Mutating a minibinder against a bacterial YhcH/YjgK/YiaL family protein

The target is a bacterial protein of the YhcH/YjgK/YiaL family.

Target sequence: MIVSDLQNSSRIEGLHPLFKALFEYVKANDLLHAELGRIELKGDDLYINNVNPECVASDKQVLEVHRDYIDVHILLEGTETIGWTAIGDVSCEIKPYEKEGDCALYSDTPAVFVTLRPEQFMIVYPEDPHAPVIGEGKIRKLIAKVRI

Starting binder: SREAELRALYAAGKKVLKEGKRKAKENPDDEELKKLAKDFEFAYNNPSISVPEFAKMAKELDKKVKAQ

Backbone model:
């Protein structure tokens, strides 16, 4: 997993062919004031969910795992904490992997908590179980899906 | 246990989603039902929303489906 900010995204843009296009789009558009919903940059290979979720206490959230996609969580407004643990450390499966949603869920306690401020991001790969939307109040964020 | 409760929540949520999608197809003019089913499908397949919000959406969709 990678934690950084939009100002420094060029450092990691070489790690996937579609990362540069993603970060250029996010920087070039005022997504904080755009409509909520899905934005397709390259069909199902690269898309963004623009969302406004309510945060919860860490003990009310679960870890999610994906197989076919990289998640790029970009905070636009508010404060978000995202829990993380290594894939080798999860054991408490609550939803088995389903191809349609590309997701499995685990109730294990996160080993690490990362707090994002606006214009900061966290990239998570299939080996990175993560528990997003931890905190208080509503936030504005992007969840970009990048096909592996 | 919390783990058992969460498994039951998501198993029930899967059933509500299946029925909600079926009813939305059967009632294409019901915009509220279509929106609730679409939003819950997103929450079920993209659990970047909180567990309490997932549970709330499941109840809303189930109530709407049963009112059909």

Every structure and outcome here is a computed prediction, and no affinity has been measured.

1. Weaker or stronger: the starting binder with R2Y+R7K? Prediction: neither. In the binder's first helix, R2 hydrogen-bonds to the backbone of target D59 and Q61, while R7 bonds to the backbone of E93 and rests on I94. The new Y2 bonds to and lies against target K60 instead, and K7 keeps only the I94 contact. The gains may offset the losses, and the starting binder remains the best design so far.

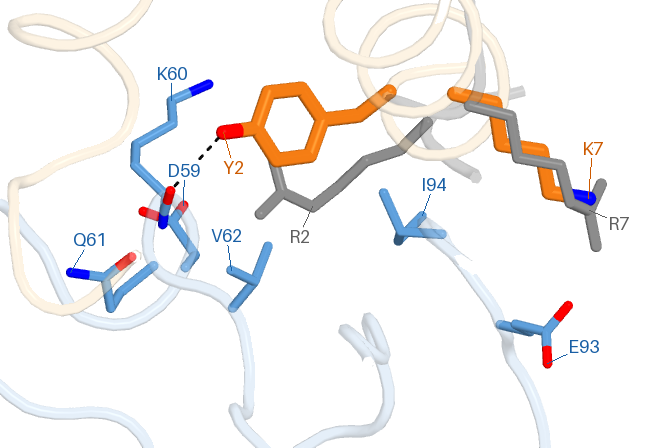
R2Y+R7K near target D59, K60, Q61, E93 and I94, with old side chains in gray, new ones in orange and target residues in blue. Only one of the repeated predictions is pictured each time, with dashes for its possible hydrogen bonds; some don't hold up in repeat predictions, and the text doesn't count them.

2. Does F42I improve complementarity with the target? Prediction: no, binding is about the same. F42, in the binder's second helix, lies against target N49 and V51, whereas the smaller isoleucine finds no lasting partner. The ring's contacts seem to add little, and the mutation is left behind.

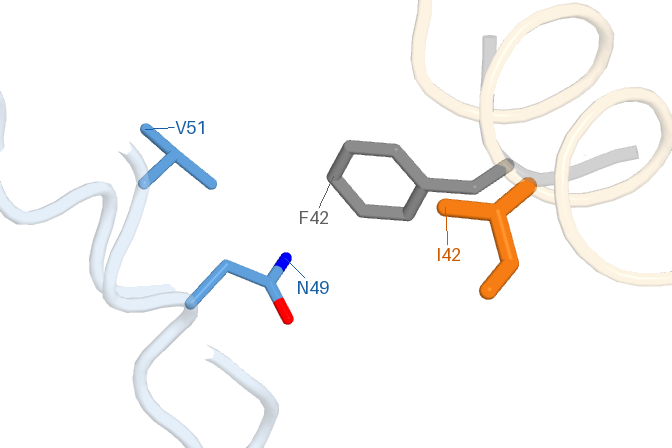
F42I beside target N49 and V51.

3. Is S48A a neutral change as far as binding goes? Prediction: yes, essentially neutral. This serine, in the loop after the binder's second helix, hydrogen-bonds to target E64 and touches I143. Alanine keeps only the I143 contact. The bonds to E64 look dispensable, perhaps because water serves these polar groups about as well. Serine stays.

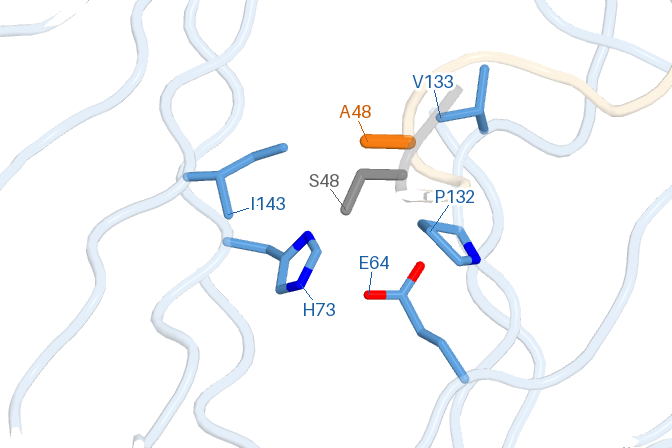
S48A with target E64, P132, V133 and I143.

4. Weaker or stronger: the binder with Y10F? Prediction: neither. Y10, on the first helix, sits against the hydrophobic target residues I94 and L105, and phenylalanine does the same. This suggests that the tyrosine's hydroxyl matters little, though removing it earns the mutant no promotion.

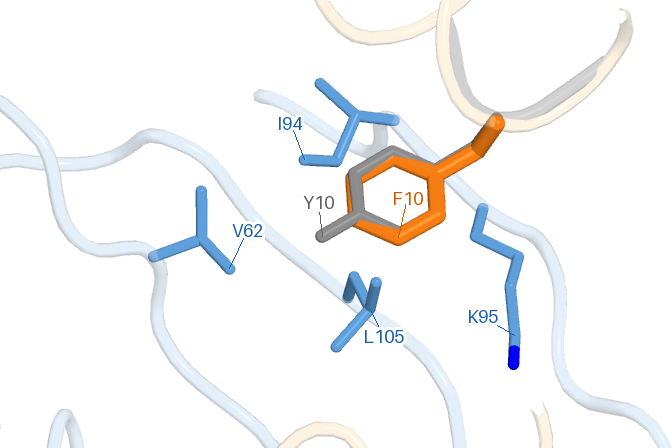
Y10F among target V62, I94, K95 and L105.

5. Does Y10R+F42L make a better match for the target? Prediction: no, binding is far worse. The binder gives up the rings that met target I94 and L105 and target N49 and V51, and the model can no longer place it reliably. A charged arginine on a hydrophobic patch is the likelier culprit, since F42I was tolerated, but neither mutation is tested alone. Both are dropped.

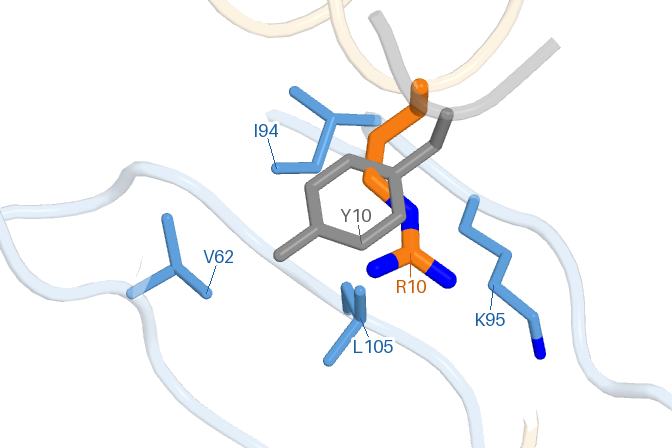
Y10R with target V62, I94, K95 and L105.

6. Is N45H neutral for binding? Prediction: yes, about neutral. N45, at the end of the binder's second helix, touches target G101. Histidine keeps that contact and also reaches E100. The target loop appears to have room for a ring without rewarding it, so the best design so far is unchanged.

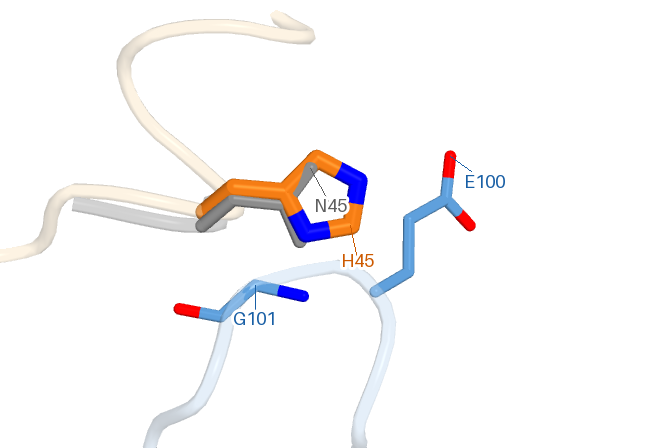
N45H next to target E100 and G101.

7. Weaker or stronger: the binder with A8L+Y10G? Prediction: weaker. Binder position 8 has no stable contact with either side chain. G10 only grazes target I94, and binder L9 now meets V62, I94 and L105, while binder E3 and R7 lose their hold on target C92, E93 and I94. The missing ring is the likely cause, and glycine may also loosen the helix, though A8L cannot be ruled out. Neither is kept.

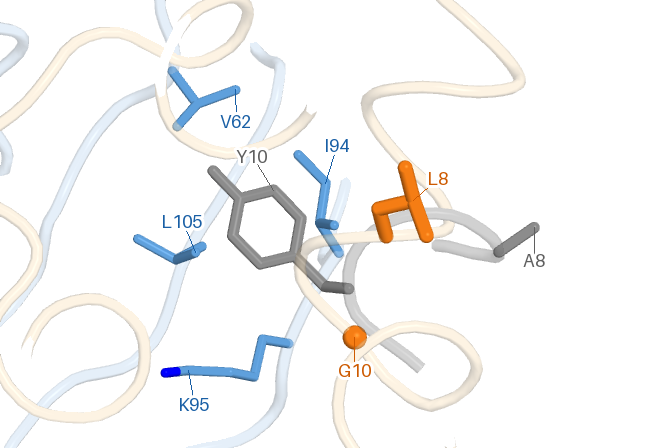
A8L+Y10G with target V62, I94, K95 and L105.

8. Does S48R improve complementarity at the interface? Prediction: no, binding worsens. Arginine might seem a natural partner for target E64, but it forms no salt bridge and leans on V133, abandoning the serine's contacts with E64 and I143. Binder R2, F42 and P47 each lose a contact too, although P47 picks up target V62. Since alanine was tolerated, bulk or charge is probably the trouble. Serine stays.

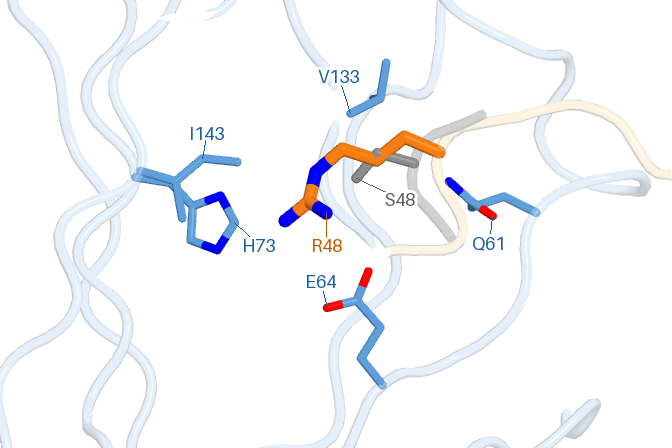
S48R near target Q61, E64, V133 and I143, with the old binder laid onto the new pose.

9. Is N45D a neutral change for binding? Prediction: no, it's beneficial. Aspartate still touches target G101, and the backbone of binder P47 gains a hydrogen bond to target Q61. Yet the new negative charge sits close to target E98, which should be unfavorable, so the contacts explain the gain only in part. This mutant becomes the best design so far.

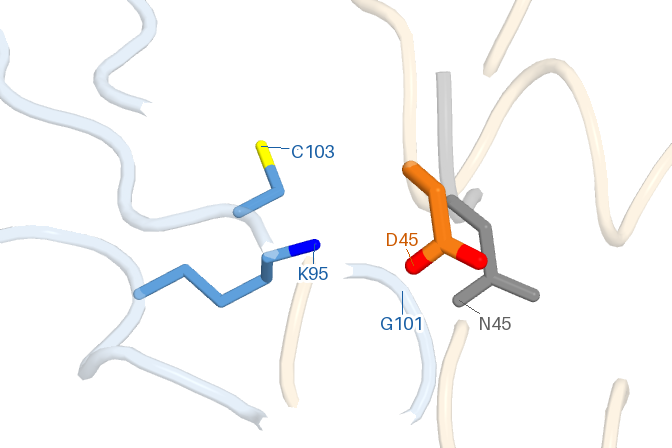
N45D with target K95, G101 and C103.

10. Weaker or stronger: the binder with Y10W? Prediction: weaker. Tryptophan keeps target L105 but trades I94 for K95. The backbone hydrogen bonds from binder Y44 to target K95 and from binder P47 to target Q61 also disappear. The larger ring seems to fit less well than tyrosine or phenylalanine, and it is not kept.

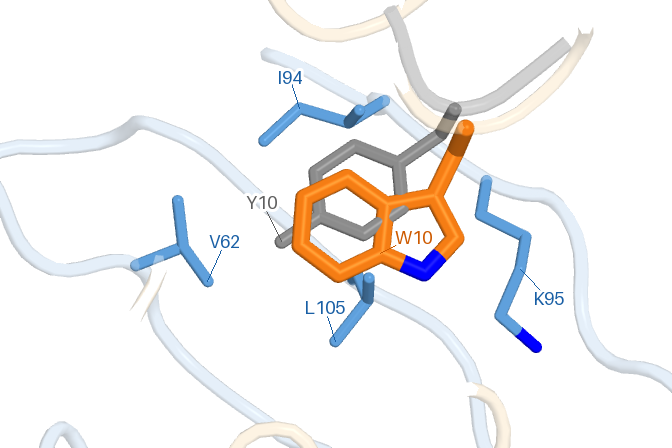
Y10W among target V62, I94, K95 and L105.

11. Does V16L+S50G improve the fit to the target? Prediction: yes, binding improves. Position 16, in the first helix, makes no regular target contact before or after. In the binder's loop, S50 rested on target V56, while G50 just brushes V56 and Q61. Binder Y10 also gains target K95. Leucine may steady the helix, or glycine may let the loop settle, but their effects can't be separated. Both join N45D in the best design so far.

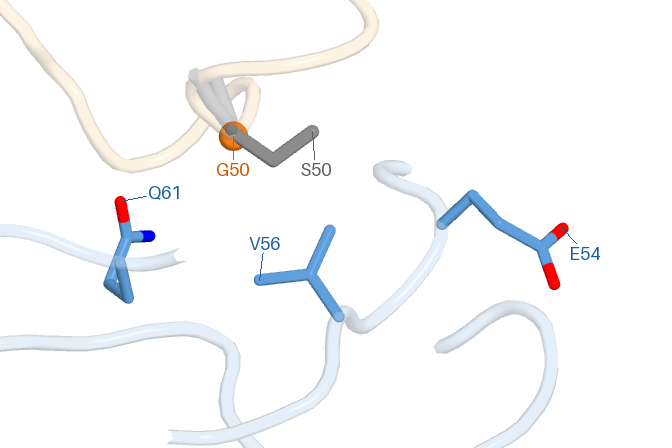
S50G near target E54, V56 and Q61.

12. Is R7A+I49L neutral as far as binding goes? Prediction: no, it's highly detrimental. A7 still touches target I94 but loses the arginine's bond to the E93 backbone. In the binder's loop, I49 only skimmed target E54, whereas L49 settles against the target's V51, P53 and I143. Binder S48 gains hydrogen bonds, while Y44 and P47 lose theirs to target K95 and Q61. The loop may be pulled out of position, but either mutation could be responsible, and both are discarded.

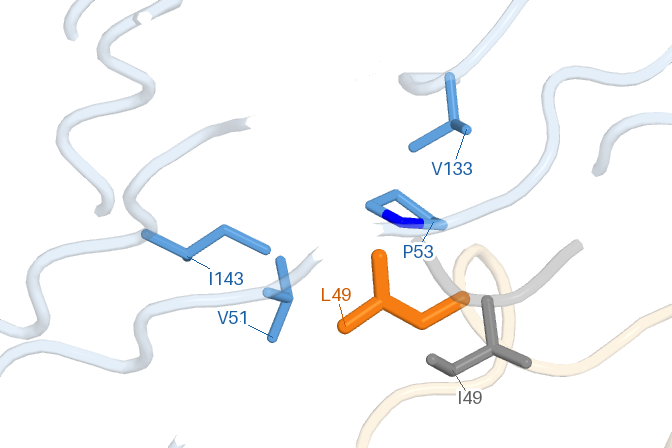
I49L with target V51, P53, V133 and I143.

13. Weaker or stronger: the binder with V51I? Prediction: much weaker. The binder's V51, at the start of its third helix, rests on target V62. Isoleucine keeps that contact and adds packing and a backbone hydrogen bond with target K60. These contacts don't explain the drop, which shows that a busier interface need not be a better one. Valine stays.

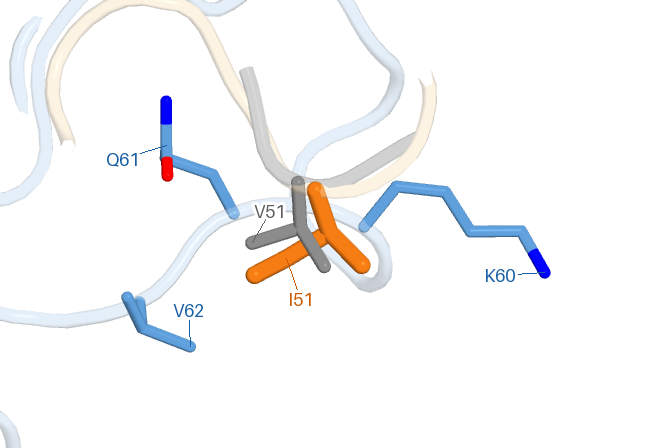
V51I beside target K60, Q61 and V62.

14. Does Y10A improve complementarity with the target? Prediction: no, binding is far worse. Tyrosine covers target I94, K95 and L105, and alanine holds on to none of them. Binder Y44 and V51 also lose packing against target E98 and V62, and new hydrogen bonds from binder N46 and S48 do not make up for it. This lone mutation is the clearest sign that the ring anchors the interface, and Y10 is retained.

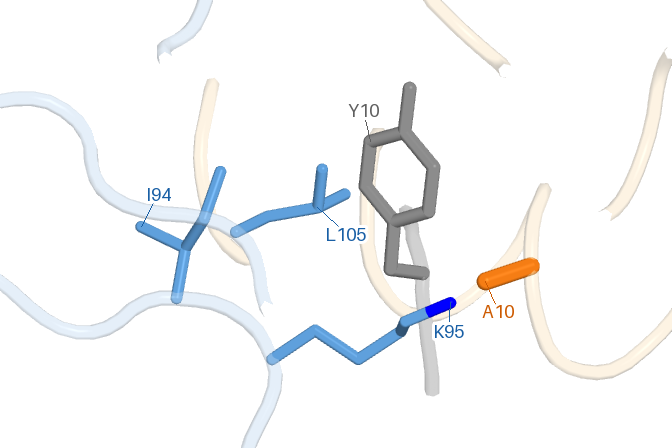
Y10A facing target I94, K95 and L105.

15. Is P47R a neutral change for binding? Prediction: yes, roughly neutral. This loop proline lies against target V62, E64 and L105, and its backbone bonds to Q61. Arginine makes no persistent contact, but the backbones of binder I49 and V51 form hydrogen bonds to target Q61 and K60. Those may compensate for the lost packing. The best design so far keeps its proline.

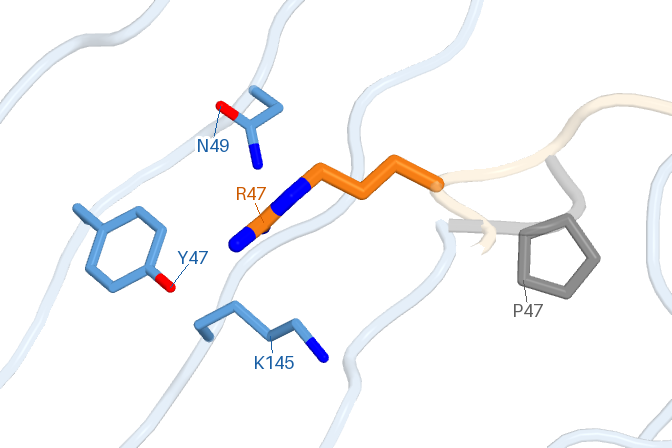
P47R with target Y47, N49 and K145, with the old binder laid onto the new pose.

16. Weaker or stronger: the binder with R2D+Y44Q? Prediction: much weaker. D2 loses the arginine's bonds to the backbone of target D59 and Q61, and brings a negative charge to a position that faced an aspartate. On the second helix, Y44 both stacked against and hydrogen-bonded to target K95 and E98, while Q44 scarcely reaches K95. Either loss could account for the result, and neither mutation is kept.

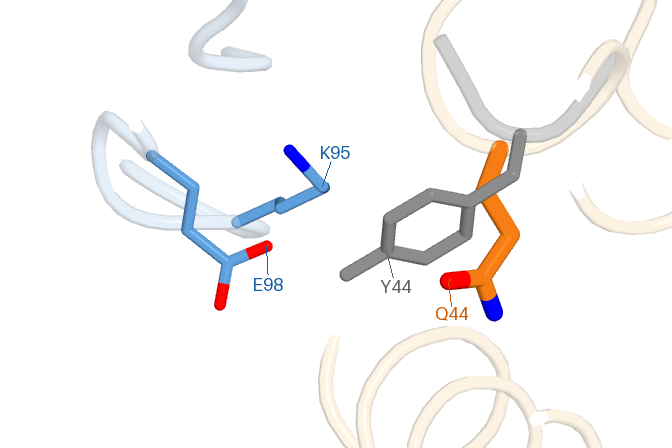
Y44Q near target K95 and E98.

17. Does E3D+L6E make the interface more complementary? Prediction: no, binding gets much worse. In the first helix, D3 exchanges a contact with target C92 for a hydrogen bond to S107. L6 lay across target V62 and I94, and E6 retains only I94. Placing a carboxylate on this hydrophobic surface is plausibly the larger cost, though E3D may contribute. Both are set aside.

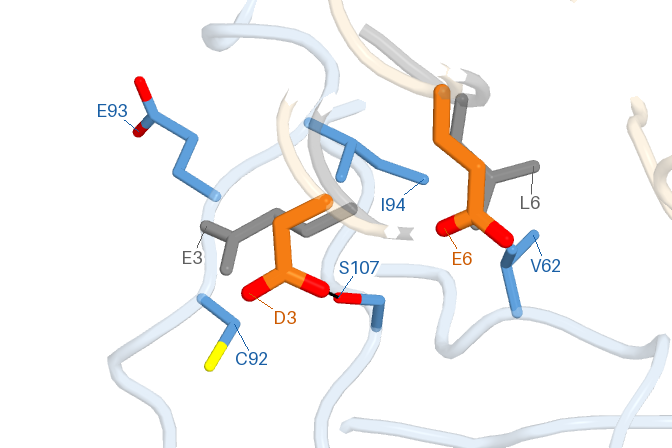
E3D+L6E with target V62, C92, I94 and S107.

18. Is V51G neutral as far as binding goes? Prediction: no, it's detrimental. Glycine has no side chain to put against target V62. Binder Y44 and P47 also lose their backbone bonds to target K95 and Q61, although S48 gains contacts with target E64 and P132. With isoleucine also faring poorly, this position seems particular about size and shape, and valine stays.

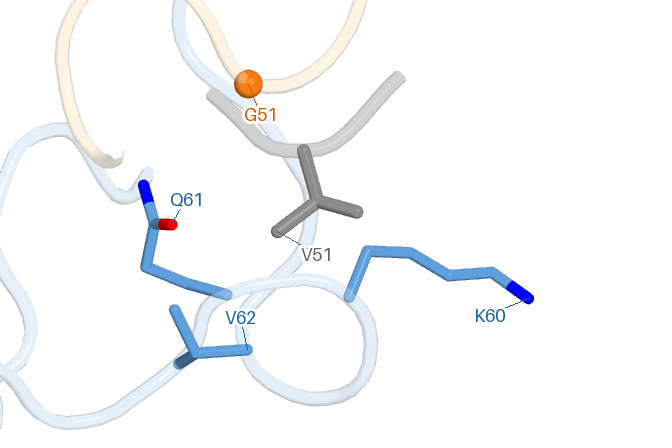
V51G beside target K60, Q61 and V62.

19. Weaker or stronger: the binder with P47M? Prediction: stronger. Methionine keeps the proline's packing against target V62, E64 and L105, extends it to Q61 and P132, and bonds through its backbone to E64. Binder N46 gains a hydrogen bond to target K145, and the backbones of I49 and V51 bond to target Q61 and K60. Those last bonds also appeared with P47R, so the difference probably lies in a flexible, nonpolar side chain that fills the site. The mutation is carried forward.

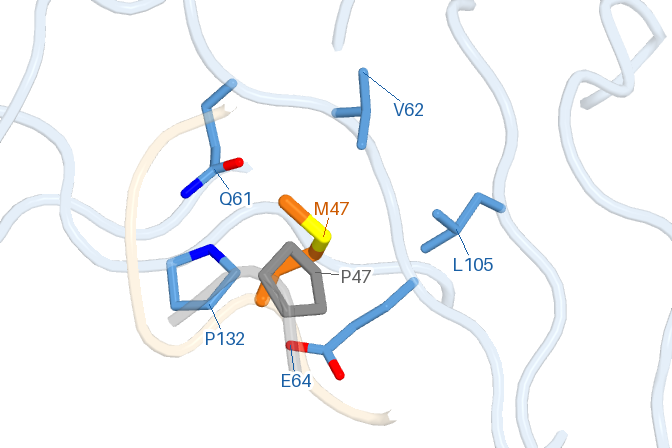
P47M among target Q61, V62, E64, L105 and P132.

The best design overall carries V16L+N45D+P47M+S50G. It is predicted to bind far better than the starting binder, and its interface is modelled with confidence.

Final binder: SREAELRALYAAGKKLLKEGKRKAKENPDDEELKKLAKDFEFAYDNMSIGVPEFAKMAKELDKKVKAQ

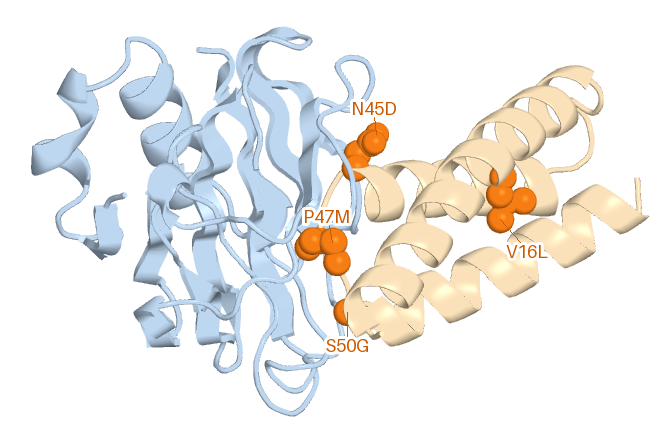
The whole final complex, with the target in pale blue, the binder in pale orange and the side chains that differ from the start as orange spheres.

So what does this target want? Above all, the predictions favor nonpolar cover for its V62, I94 and L105. Binder position 10 needs a medium-sized aromatic ring, tyrosine or phenylalanine. Position 47 does best with methionine and position 51 with valine. Leucine at position 6 covers the same surface, though it was only changed as part of a pair.

Around that core, the favored design keeps binder Y44 against target K95 and E98, R2 and R7 bonded to the target's backbone, and K14 and K21 in salt bridges with target E98 and E100. None of these was changed alone, so their individual worth is uncertain. The predictions also favor aspartate at binder position 45, a small residue at 48, and L16 together with G50. The ring at 42 and the hydroxyl at 48 appear optional.

The predictions argue against shrinking or enlarging binder positions 10 and 51, putting arginine at 48 and, less certainly, introducing charge at 6 or 10. Extra contacts alone are a poor guide: the models favor side chains that fit the hydrophobic patch while leaving the neighboring loop well seated.